The starting design was a 64-residue minibinder, modelled with its four strands lying against a peptidase inhibitor of family I36 from Streptomyces. Nothing was measured at the bench; all structures and binding effects are computational predictions.

Target sequence: MTSAKASGELSPTAAGDCVYGWVCLWENGDFTGRRLQWSAKGTKQLGDWDFRDKASAGCVNRNLGGALVHDARTGLPDPYMALANGYCYKFIDTSYPTGGSFNDKADYLEM

Starting binder: QIKILDVLIQPAESFKGESQINFVIRFEKDGEEYLLIFVFEKDKNGNLKYEKYDLYNLEGPSLQ

Backbone model:
């Protein structure tokens, strides 16, 4: 079995589609729409996949370790969320430091 | 010596959609940054029940 599915093709996208071994981000807060996923450690620049300002949900399903998702800001500290291994997050549910939420803010991910 | 860098409270959910709240402590020890995450599950009455903690080093190579 593949550990991932192409988003929007074979079945409704859900948090369960983030199978073991992967960190997943979704375009929509209900775990639907375009899904990106990674298994290797390192920094993932979401702009490389045309996904800046689009991430609305994320799950971590690794053997070990979590992930950080960051908003890059020029001349200011980069706000972030910490995604714990084994859990999912709707980014609209987490407050952004200057108001609003982390929905549609993420610019890069570290894992 | 431990230096606290950040403390966050983040709503979360299990892969089955069960409500969780994470208390996240980001700290530095011996030049390494760590992420300590306490996970609480909400019961049907809204009470928090401690589930587990996780500890990571996310600024360097992946832990183990």
């Amino acid at each position: 079995m593949t550990s991932a599915k192409a988003s929007g093709e074979l079945s409704p996208t859900a948090a369960g589609d983030c199978v073991y071994g992967w960190v997943c981000l979704w375009e929509n807060g209900d775990f639907t729409g375009r899904r990106l996923q990674w298994s290797a450690k390192g920094t993932k620049q979401l702009g490389d996949w045309d996904f800046r300002d689009k991430a609305s949900a994320g799950c971590v399903n690794r053997n070990l370790g979590g992930a950080l998702v960051h908003d890059a800001r020029t001349g200011l500290p980069d706000p972030y969320m910490a995604l714990a291994n084994g859990y999912c997050y709707k980014f609209i549910d987490t407050s952004y430091p200057t108001g609003g939420s982390f929905n549609d803010k993420a610019d890069y991910l570290e894992m | 010596q431990i230096k606290i860098l950040d403390v966050l409270i983040q709503p979360a959910e299990s892969f089955k959609g069960e409500s969780q709240i994470n208390f996240v402590i980001r700290f530095e020890k011996d030049g390494e940054e760590y992420l300590l995450i306490f996970v609480f599950e909400k019961d049907k009455n809204g009470n928090l029940k401690y589930e587990k903690y996780d500890l990571y080093n996310l600024e360097g190579p992946s832990l183990q």

The binder's first strand ran past target Tyr80, Met81 and Ala82, then paired backbone to backbone with target Cys88. Binder Phe15, in the following loop, nestled among target Ala15, Cys59, Val60, Asn61 and Gly86 through Cys88. The other strands covered target Leu68, Ala84, Tyr87 and Tyr89, and the tail reached target Leu64. Each step edited the parent sequence, the best design up to that point, and only predicted improvements were carried forward.

The first step put leucine in place of Glu13 and tyrosine in place of Phe15. Besides supplying the backbone pairing, Glu13 had touched target Phe31 and formed a salt bridge with target Lys90, while Phe15 had filled the site just described. Against the target, the edits made for an essentially unchanged binder in the prediction. The variant's pose was too uncertain to interpret, so this was weak evidence that either position tolerated change.

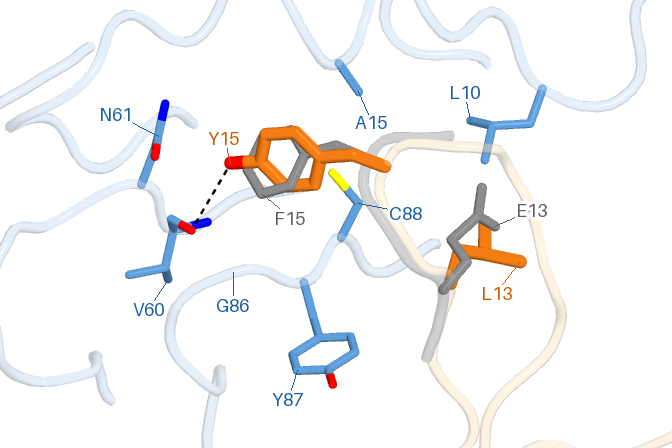
Tyrosine in place of Phe15 and leucine in place of Glu13 near target Ala15, Val60, Asn61 and Gly86 through Cys88, with old side chains gray, new ones orange and target residues blue. Here and below, any dashes link polar atoms that lie close in one sampled model; the text follows the consensus of the predictions, so the two can differ.

Next came leucine in place of Pro11, which had rested on target Asp93, and asparagine in place of Ser62, which had grazed target Lys41. The model indicated impaired binding. No reliable pose emerged, and neither edit could be singled out.

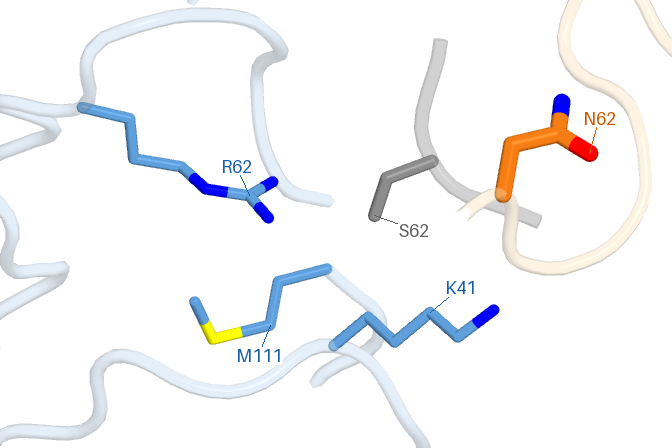
Asparagine in place of Ser62, overlaid on the earlier pose, near target Lys41, Arg62 and Met111.

Step three tried methionine in place of Asp6, which had lain against target Tyr80 and hydrogen-bonded to it. With this edit, the binder was predicted to underperform the parent sequence. Its placement was uncertain, but methionine plausibly made a poor substitute for a short, charged hydrogen-bond acceptor.

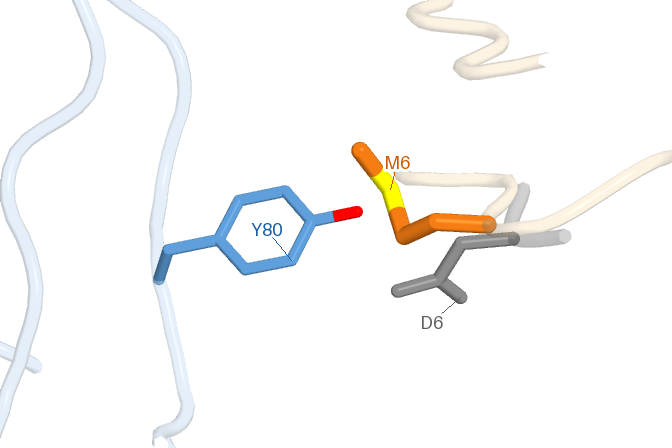
Methionine in place of Asp6, beside target Tyr80.

Step four combined lysine in place of Arg26, another neighbor of target Tyr80, with leucine in place of Gly60, a loop residue without a consistent partner. The pair made for a better predicted binder and was carried forward. Lys26 kept the positive charge and the tyrosine contact, while Leu60 still had no settled partner. The contacts did not explain the gain or show which edit supplied it.

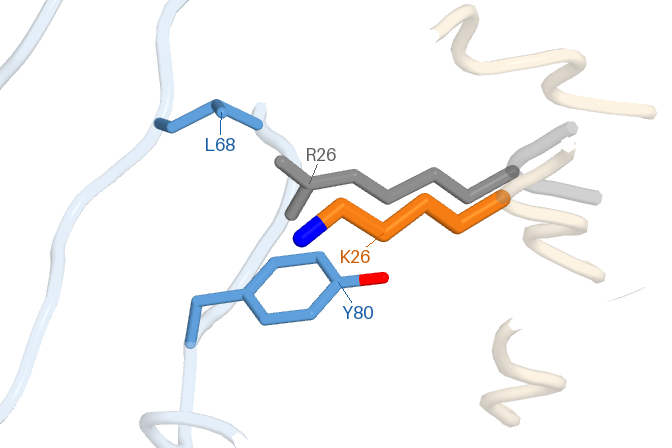
Lysine in place of Arg26, near target Leu68 and Tyr80.

Methionine in place of Ile9 followed, at a position that had only brushed target Thr94. Modelled binding was about the same. Methionine was just as peripheral, so the exchange of hydrophobic side chains probably mattered little to the target.

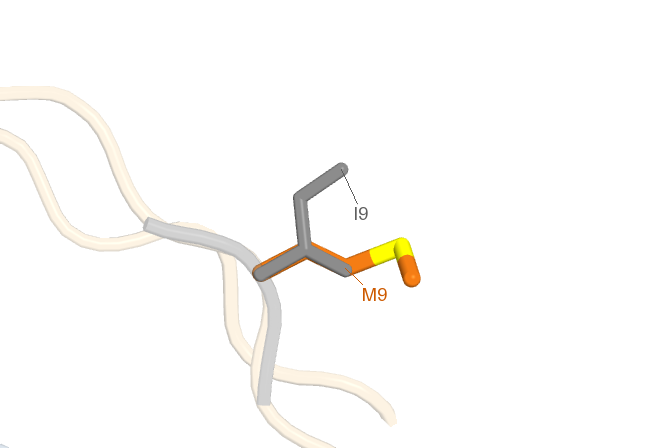
Methionine in place of Ile9, with no target residue near enough to draw.

Step six put asparagine in place of Asp6, now only lightly touching target Tyr80, and phenylalanine in place of the still unpartnered Leu60. In the model, this binder appeared to underperform the parent sequence. There was no trustworthy pose; the lost charge, the bulkier ring or both could have been responsible.

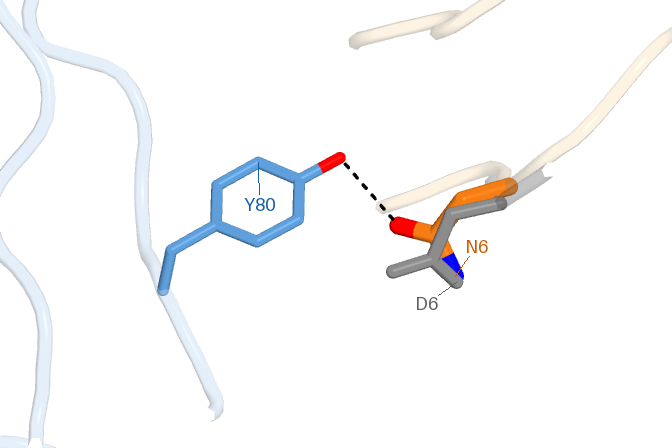
Asparagine in place of Asp6, beside target Tyr80.

Step seven introduced glutamate in place of Pro61, which had made no regular contact with the target. This made for a far better predicted binder and became the parent sequence. Glu61 itself only skimmed target Lys41, but its neighbors engaged: binder Glu59 gained a backbone hydrogen bond to Lys41, and binder Leu60 paired its backbone with target Gly66. Removing proline's constraint likely let the loop settle, perhaps helped by a negative charge near the lysine.

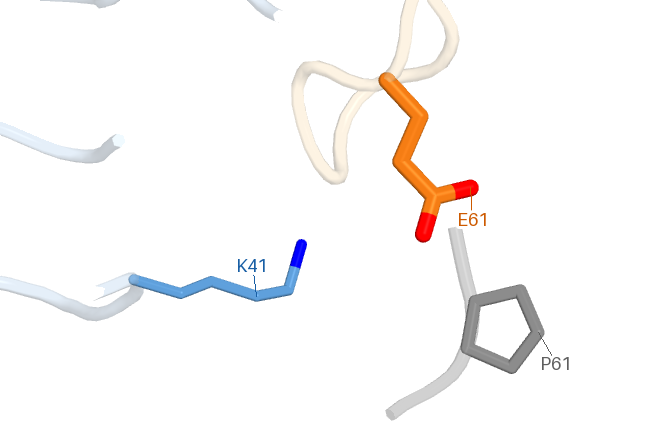
Glutamate in place of Pro61 near target Lys41, with the old binder overlaid on the new pose.

Step eight tried serine in place of Asp6, which in this parent again leaned on target Tyr80 and hydrogen-bonded to it. The model indicated impaired binding. Serine kept a hydrogen bond but lost the packing. Together with the methionine and asparagine variants, this suggested that aspartate's charge and shape mattered beyond the bond alone.

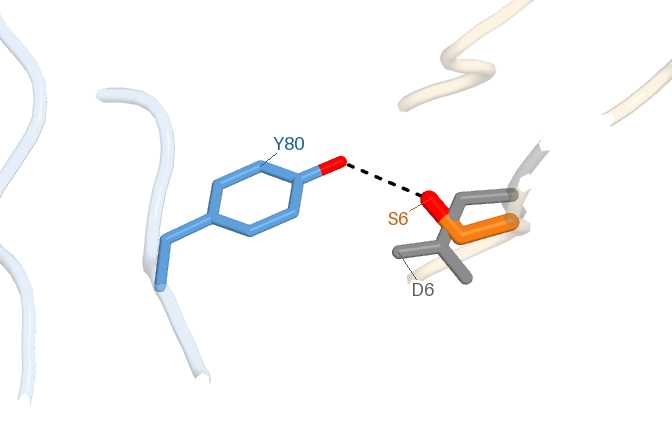
Serine in place of Asp6, beside target Tyr80.

Then came glutamate in place of Lys26, which had lain along target Tyr80. With this edit, the binder was predicted to fall far short of the parent sequence. Glu26 hydrogen-bonded to the tyrosine, while binder Asp6 lost its own bond there. The two carboxylates probably competed and repelled each other, whereas lysine had balanced the aspartate.

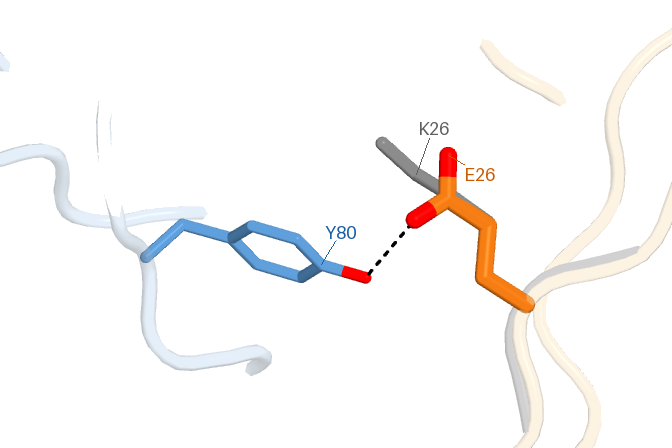
Glutamate in place of Lys26, beside target Tyr80.

Step ten put tyrosine in place of Gln20, which had sat against target Tyr87. The edit made for a better predicted binder and was kept. Tyr20 had the same partner, and an aromatic ring presumably offered it a broader, more rigid surface than a flexible amide had.

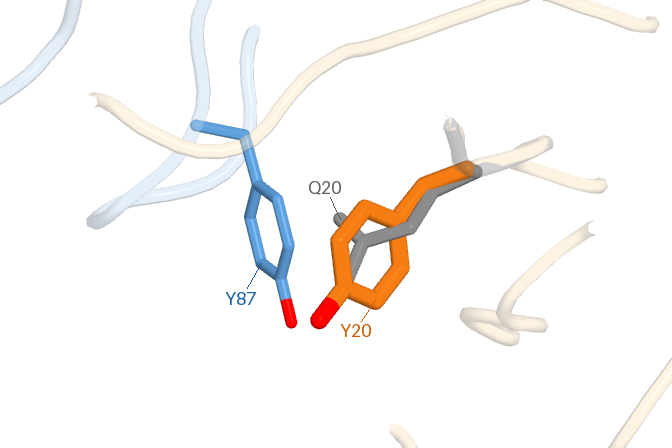
Tyrosine in place of Gln20, beside target Tyr87.

Step eleven tried glycine in place of Ala12, whose methyl group had met target Tyr89. Modelled binding was impaired. Glycine hardly reached target Cys88 and Tyr89, and the binder's Leu60 lost its backbone pairing. The edit likely both removed a snug contact and loosened the strand.

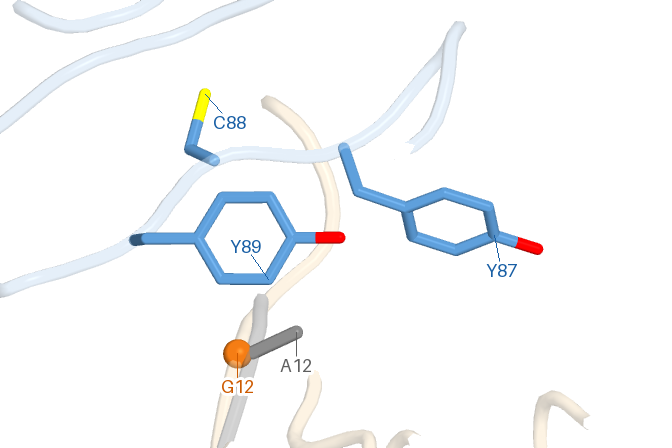
Glycine in place of Ala12, near target Tyr87, Cys88 and Tyr89.

Step twelve paired tryptophan in place of Gln10 with alanine in place of Ser62. The glutamine had touched target Met81 and hydrogen-bonded to the backbone of target Ala82; the serine had rested on target Leu64. This binder was predicted to underperform the parent sequence by a wide margin. Trp10 spread over target Tyr80, Met81, Ala82 and Thr94 without the hydrogen bond, Ala62 lost contact, and binder Asp6 no longer bonded to Tyr80. The wider coverage apparently did not repay those losses, though neither edit was isolated.

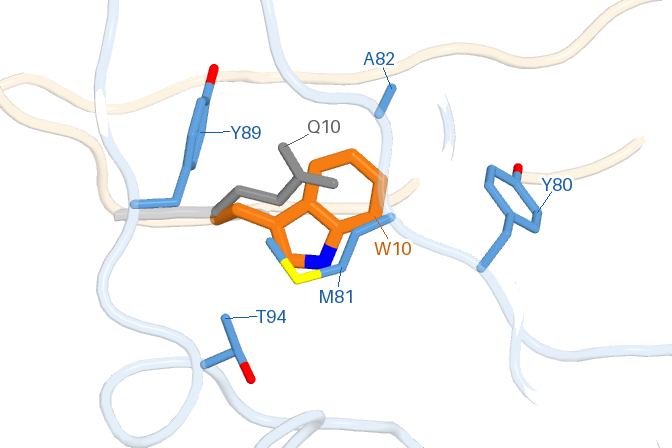
Tryptophan in place of Gln10, among target Tyr80, Met81, Ala82, Tyr89 and Thr94.

Next were alanine in place of Val24, which had covered target Ala82, and leucine in place of Glu61, which had grazed target Lys41 and Gly65. Together they made for a worse predicted binder. Ala24 scarcely reached its partner. Leu61 settled on target Leu68 and Met111, while binder Leu60 lost its backbone bond to target Gly66. Thinner packing on the strand or a rearranged loop could each have contributed.

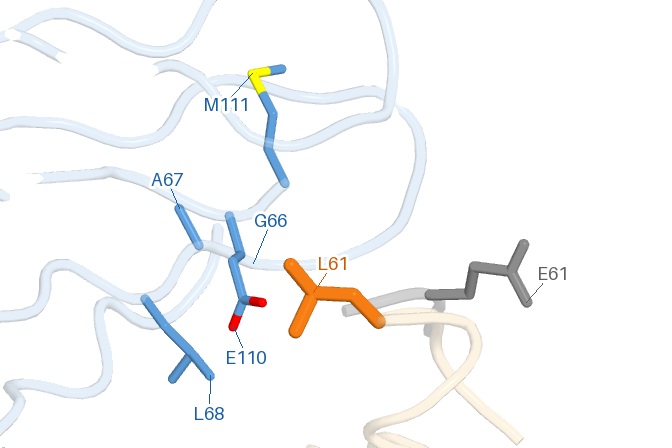
Leucine in place of Glu61 near target Gly66, Ala67, Leu68, Glu110 and Met111, with the old binder overlaid on the new pose.

Step fourteen put valine in place of Tyr20, isoleucine in place of Lys26, tryptophan in place of Glu51 and isoleucine in place of Ser62. The old residues had met target Tyr87, Tyr80, Tyr87 (only faintly) and Leu64, respectively. The model indicated severely impaired binding. Each replacement packed against the same partner, but the binder lost the hydrogen bond from Asp6 to target Tyr80 and the salt bridge from Glu13 to target Lys90. Added hydrophobicity seemed a poor trade for those polar links, although no single edit could be blamed.

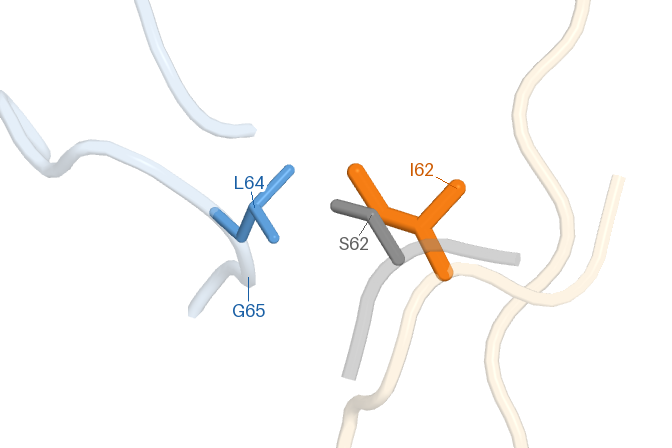
Isoleucine in place of Ser62, near target Leu64 and Gly65.

Step fifteen tried lysine in place of Asp54, which had lain at the fringe of target Ala84 and Asn85. With this edit, the binder appeared in the model to match the parent sequence. Lys54 brushed those residues and target Tyr87, probably too loosely for the charge reversal to count.

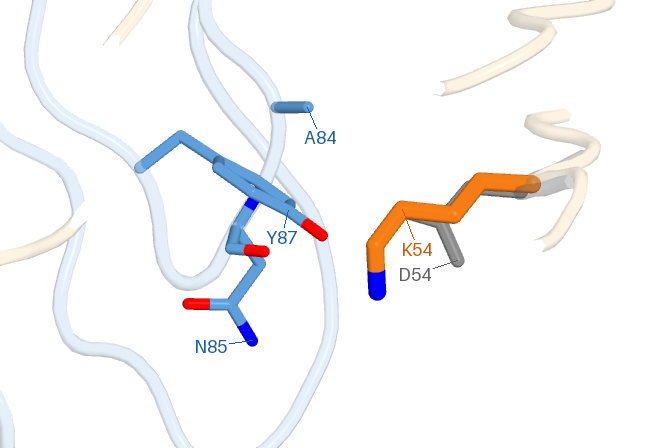
Lysine in place of Asp54, near target Ala84, Asn85 and Tyr87.

Step sixteen combined lysine in place of Leu8, histidine in place of Asn22, glutamate in place of Lys52 and lysine in place of Asp54. Leu8 had touched target Tyr80, Asn22 had packed and hydrogen-bonded against target Tyr89, Lys52 had lain on target Tyr87, and Asp54 had been marginal. The set made for a better predicted binder and was carried forward.

Lys8 kept the contact with target Tyr80 and added a hydrogen bond to its backbone. His22 retained the bond to target Tyr89 while also reaching Tyr87. Glu52 hydrogen-bonded to target Tyr87, and Lys54 to the backbone of target Asn85. These added polar links plausibly explained the gain. Lys54 had been neutral alone, so any benefit from it presumably depended on the other edits.

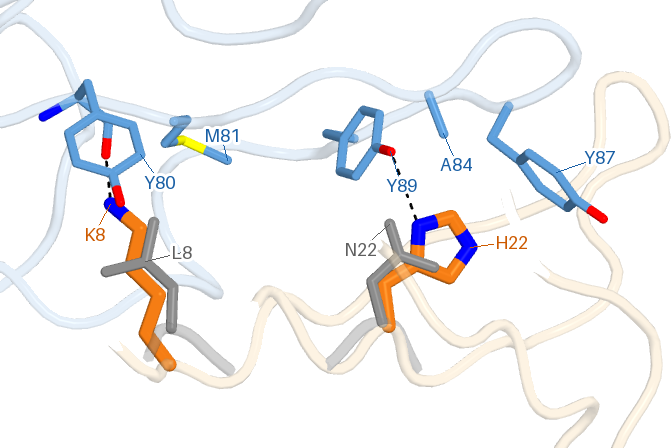
Histidine in place of Asn22 and lysine in place of Leu8, near target Tyr80, Met81, Ala84, Tyr87 and Tyr89.

Step seventeen put phenylalanine in place of Lys8, which had bonded to the backbone of target Tyr80, and tryptophan in place of Glu61, which had skimmed target Lys41. Modelled binding was impaired. Phe8 packed on the tyrosine but could not supply the hydrogen bond. Trp61 covered target Gly65 through Leu68 and Met111, while binder Glu13 slipped off target Phe31 and Cys88. As with leucine at position 61, extra packing came without a net gain, though both were tested alongside another edit.

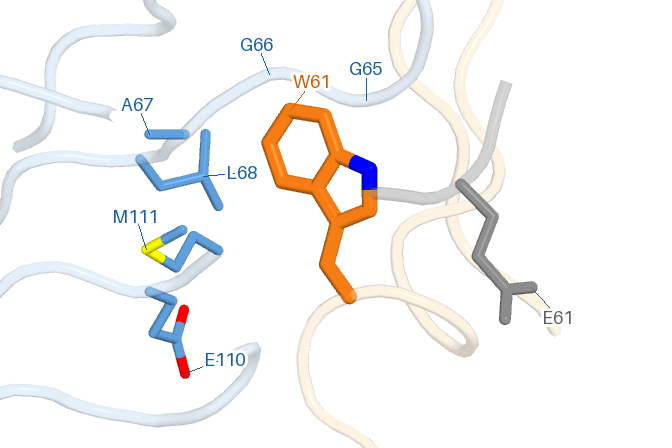
Tryptophan in place of Glu61 near target Gly65 through Leu68, Glu110 and Met111, with the old binder overlaid on the new pose.

Step eighteen tried isoleucine in place of Gln10, which still touched target Met81 and bonded to the backbone of target Ala82. This binder was predicted to fall far below the parent sequence. Ile10 turned to target Tyr89 and Thr94, and binder Glu13 and Val24 lost packing. Like tryptophan, isoleucine gave up the bond to Ala82, suggesting that glutamine's amide helped hold the strand in position.

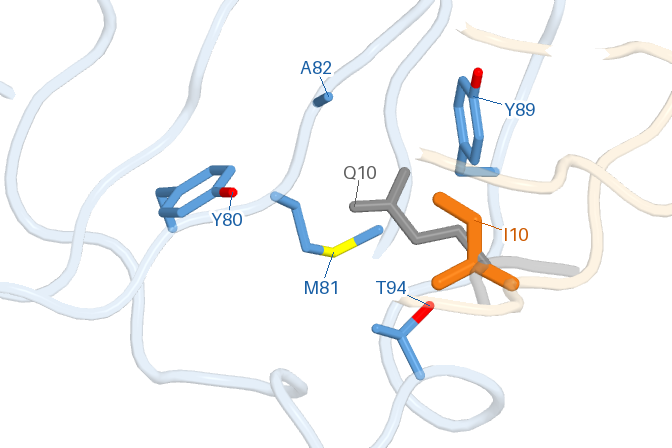
Isoleucine in place of Gln10, among target Tyr80, Met81, Ala82, Tyr89 and Thr94.

Step nineteen introduced glutamate in place of Val24, which had sat on target Ala82. The edit made for a worse predicted binder. Glu24 made only glancing contact there, and binder Gln10 shifted toward target Tyr89 and Thr94. As alanine had also hinted, this spot probably needed valine's compact hydrophobic bulk.

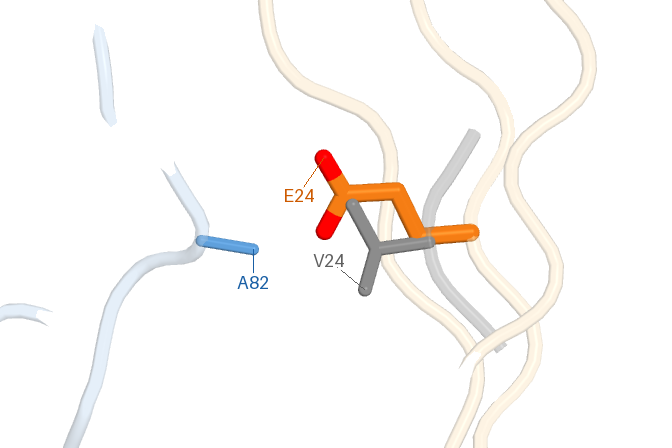
Glutamate in place of Val24, beside target Ala82.

The best design was therefore the one from step sixteen, predicted to bind far better than the start and with a confidently modelled interface. It carried the new residues Lys8, Tyr20, His22, Lys26, Glu52, Lys54, Leu60 and Glu61.

Final binder: QIKILDVKIQPAESFKGESYIHFVIKFEKDGEEYLLIFVFEKDKNGNLKYEEYKLYNLELESLQ

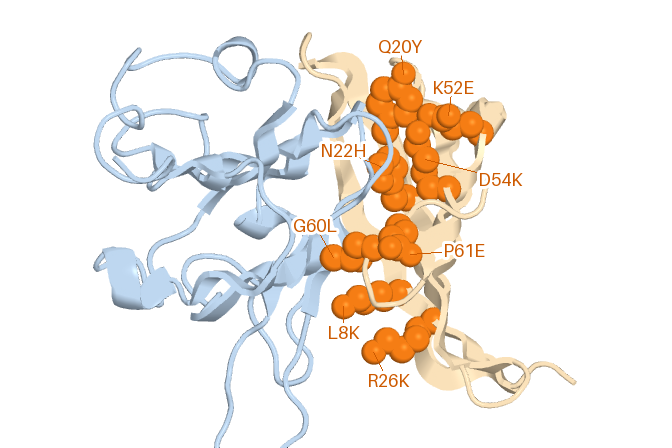
The final complex, with the target pale blue, the binder pale orange and side chains that differ from the start as orange spheres.

For this target, the predictions favored close packing held in register by hydrogen bonds. Around target Tyr80, that meant aspartate at binder position 6, a positive side chain at 26 and, less certainly, lysine at 8. Target Ala82 was best served by Gln10 bonding to its backbone and Val24 covering its side chain. Target Tyr87 and Tyr89 suited an aromatic ring at 20 and a methyl group at 12, with His22, Glu52 and nearby Lys54 supported only as part of a group. Binder Glu13 and Phe15 stayed in the interface, but their one test was inconclusive. In the tail, the predictions favored glutamate at 61, with Leu60 pairing with target Gly66 and packing on target Ala67, Leu68, Glu110 and Met111. They argued against a second acid beside Tyr80, glycine at 12, proline at 61, and hydrophobic replacements that added surface at the cost of a well-placed hydrogen bond, above all at position 10.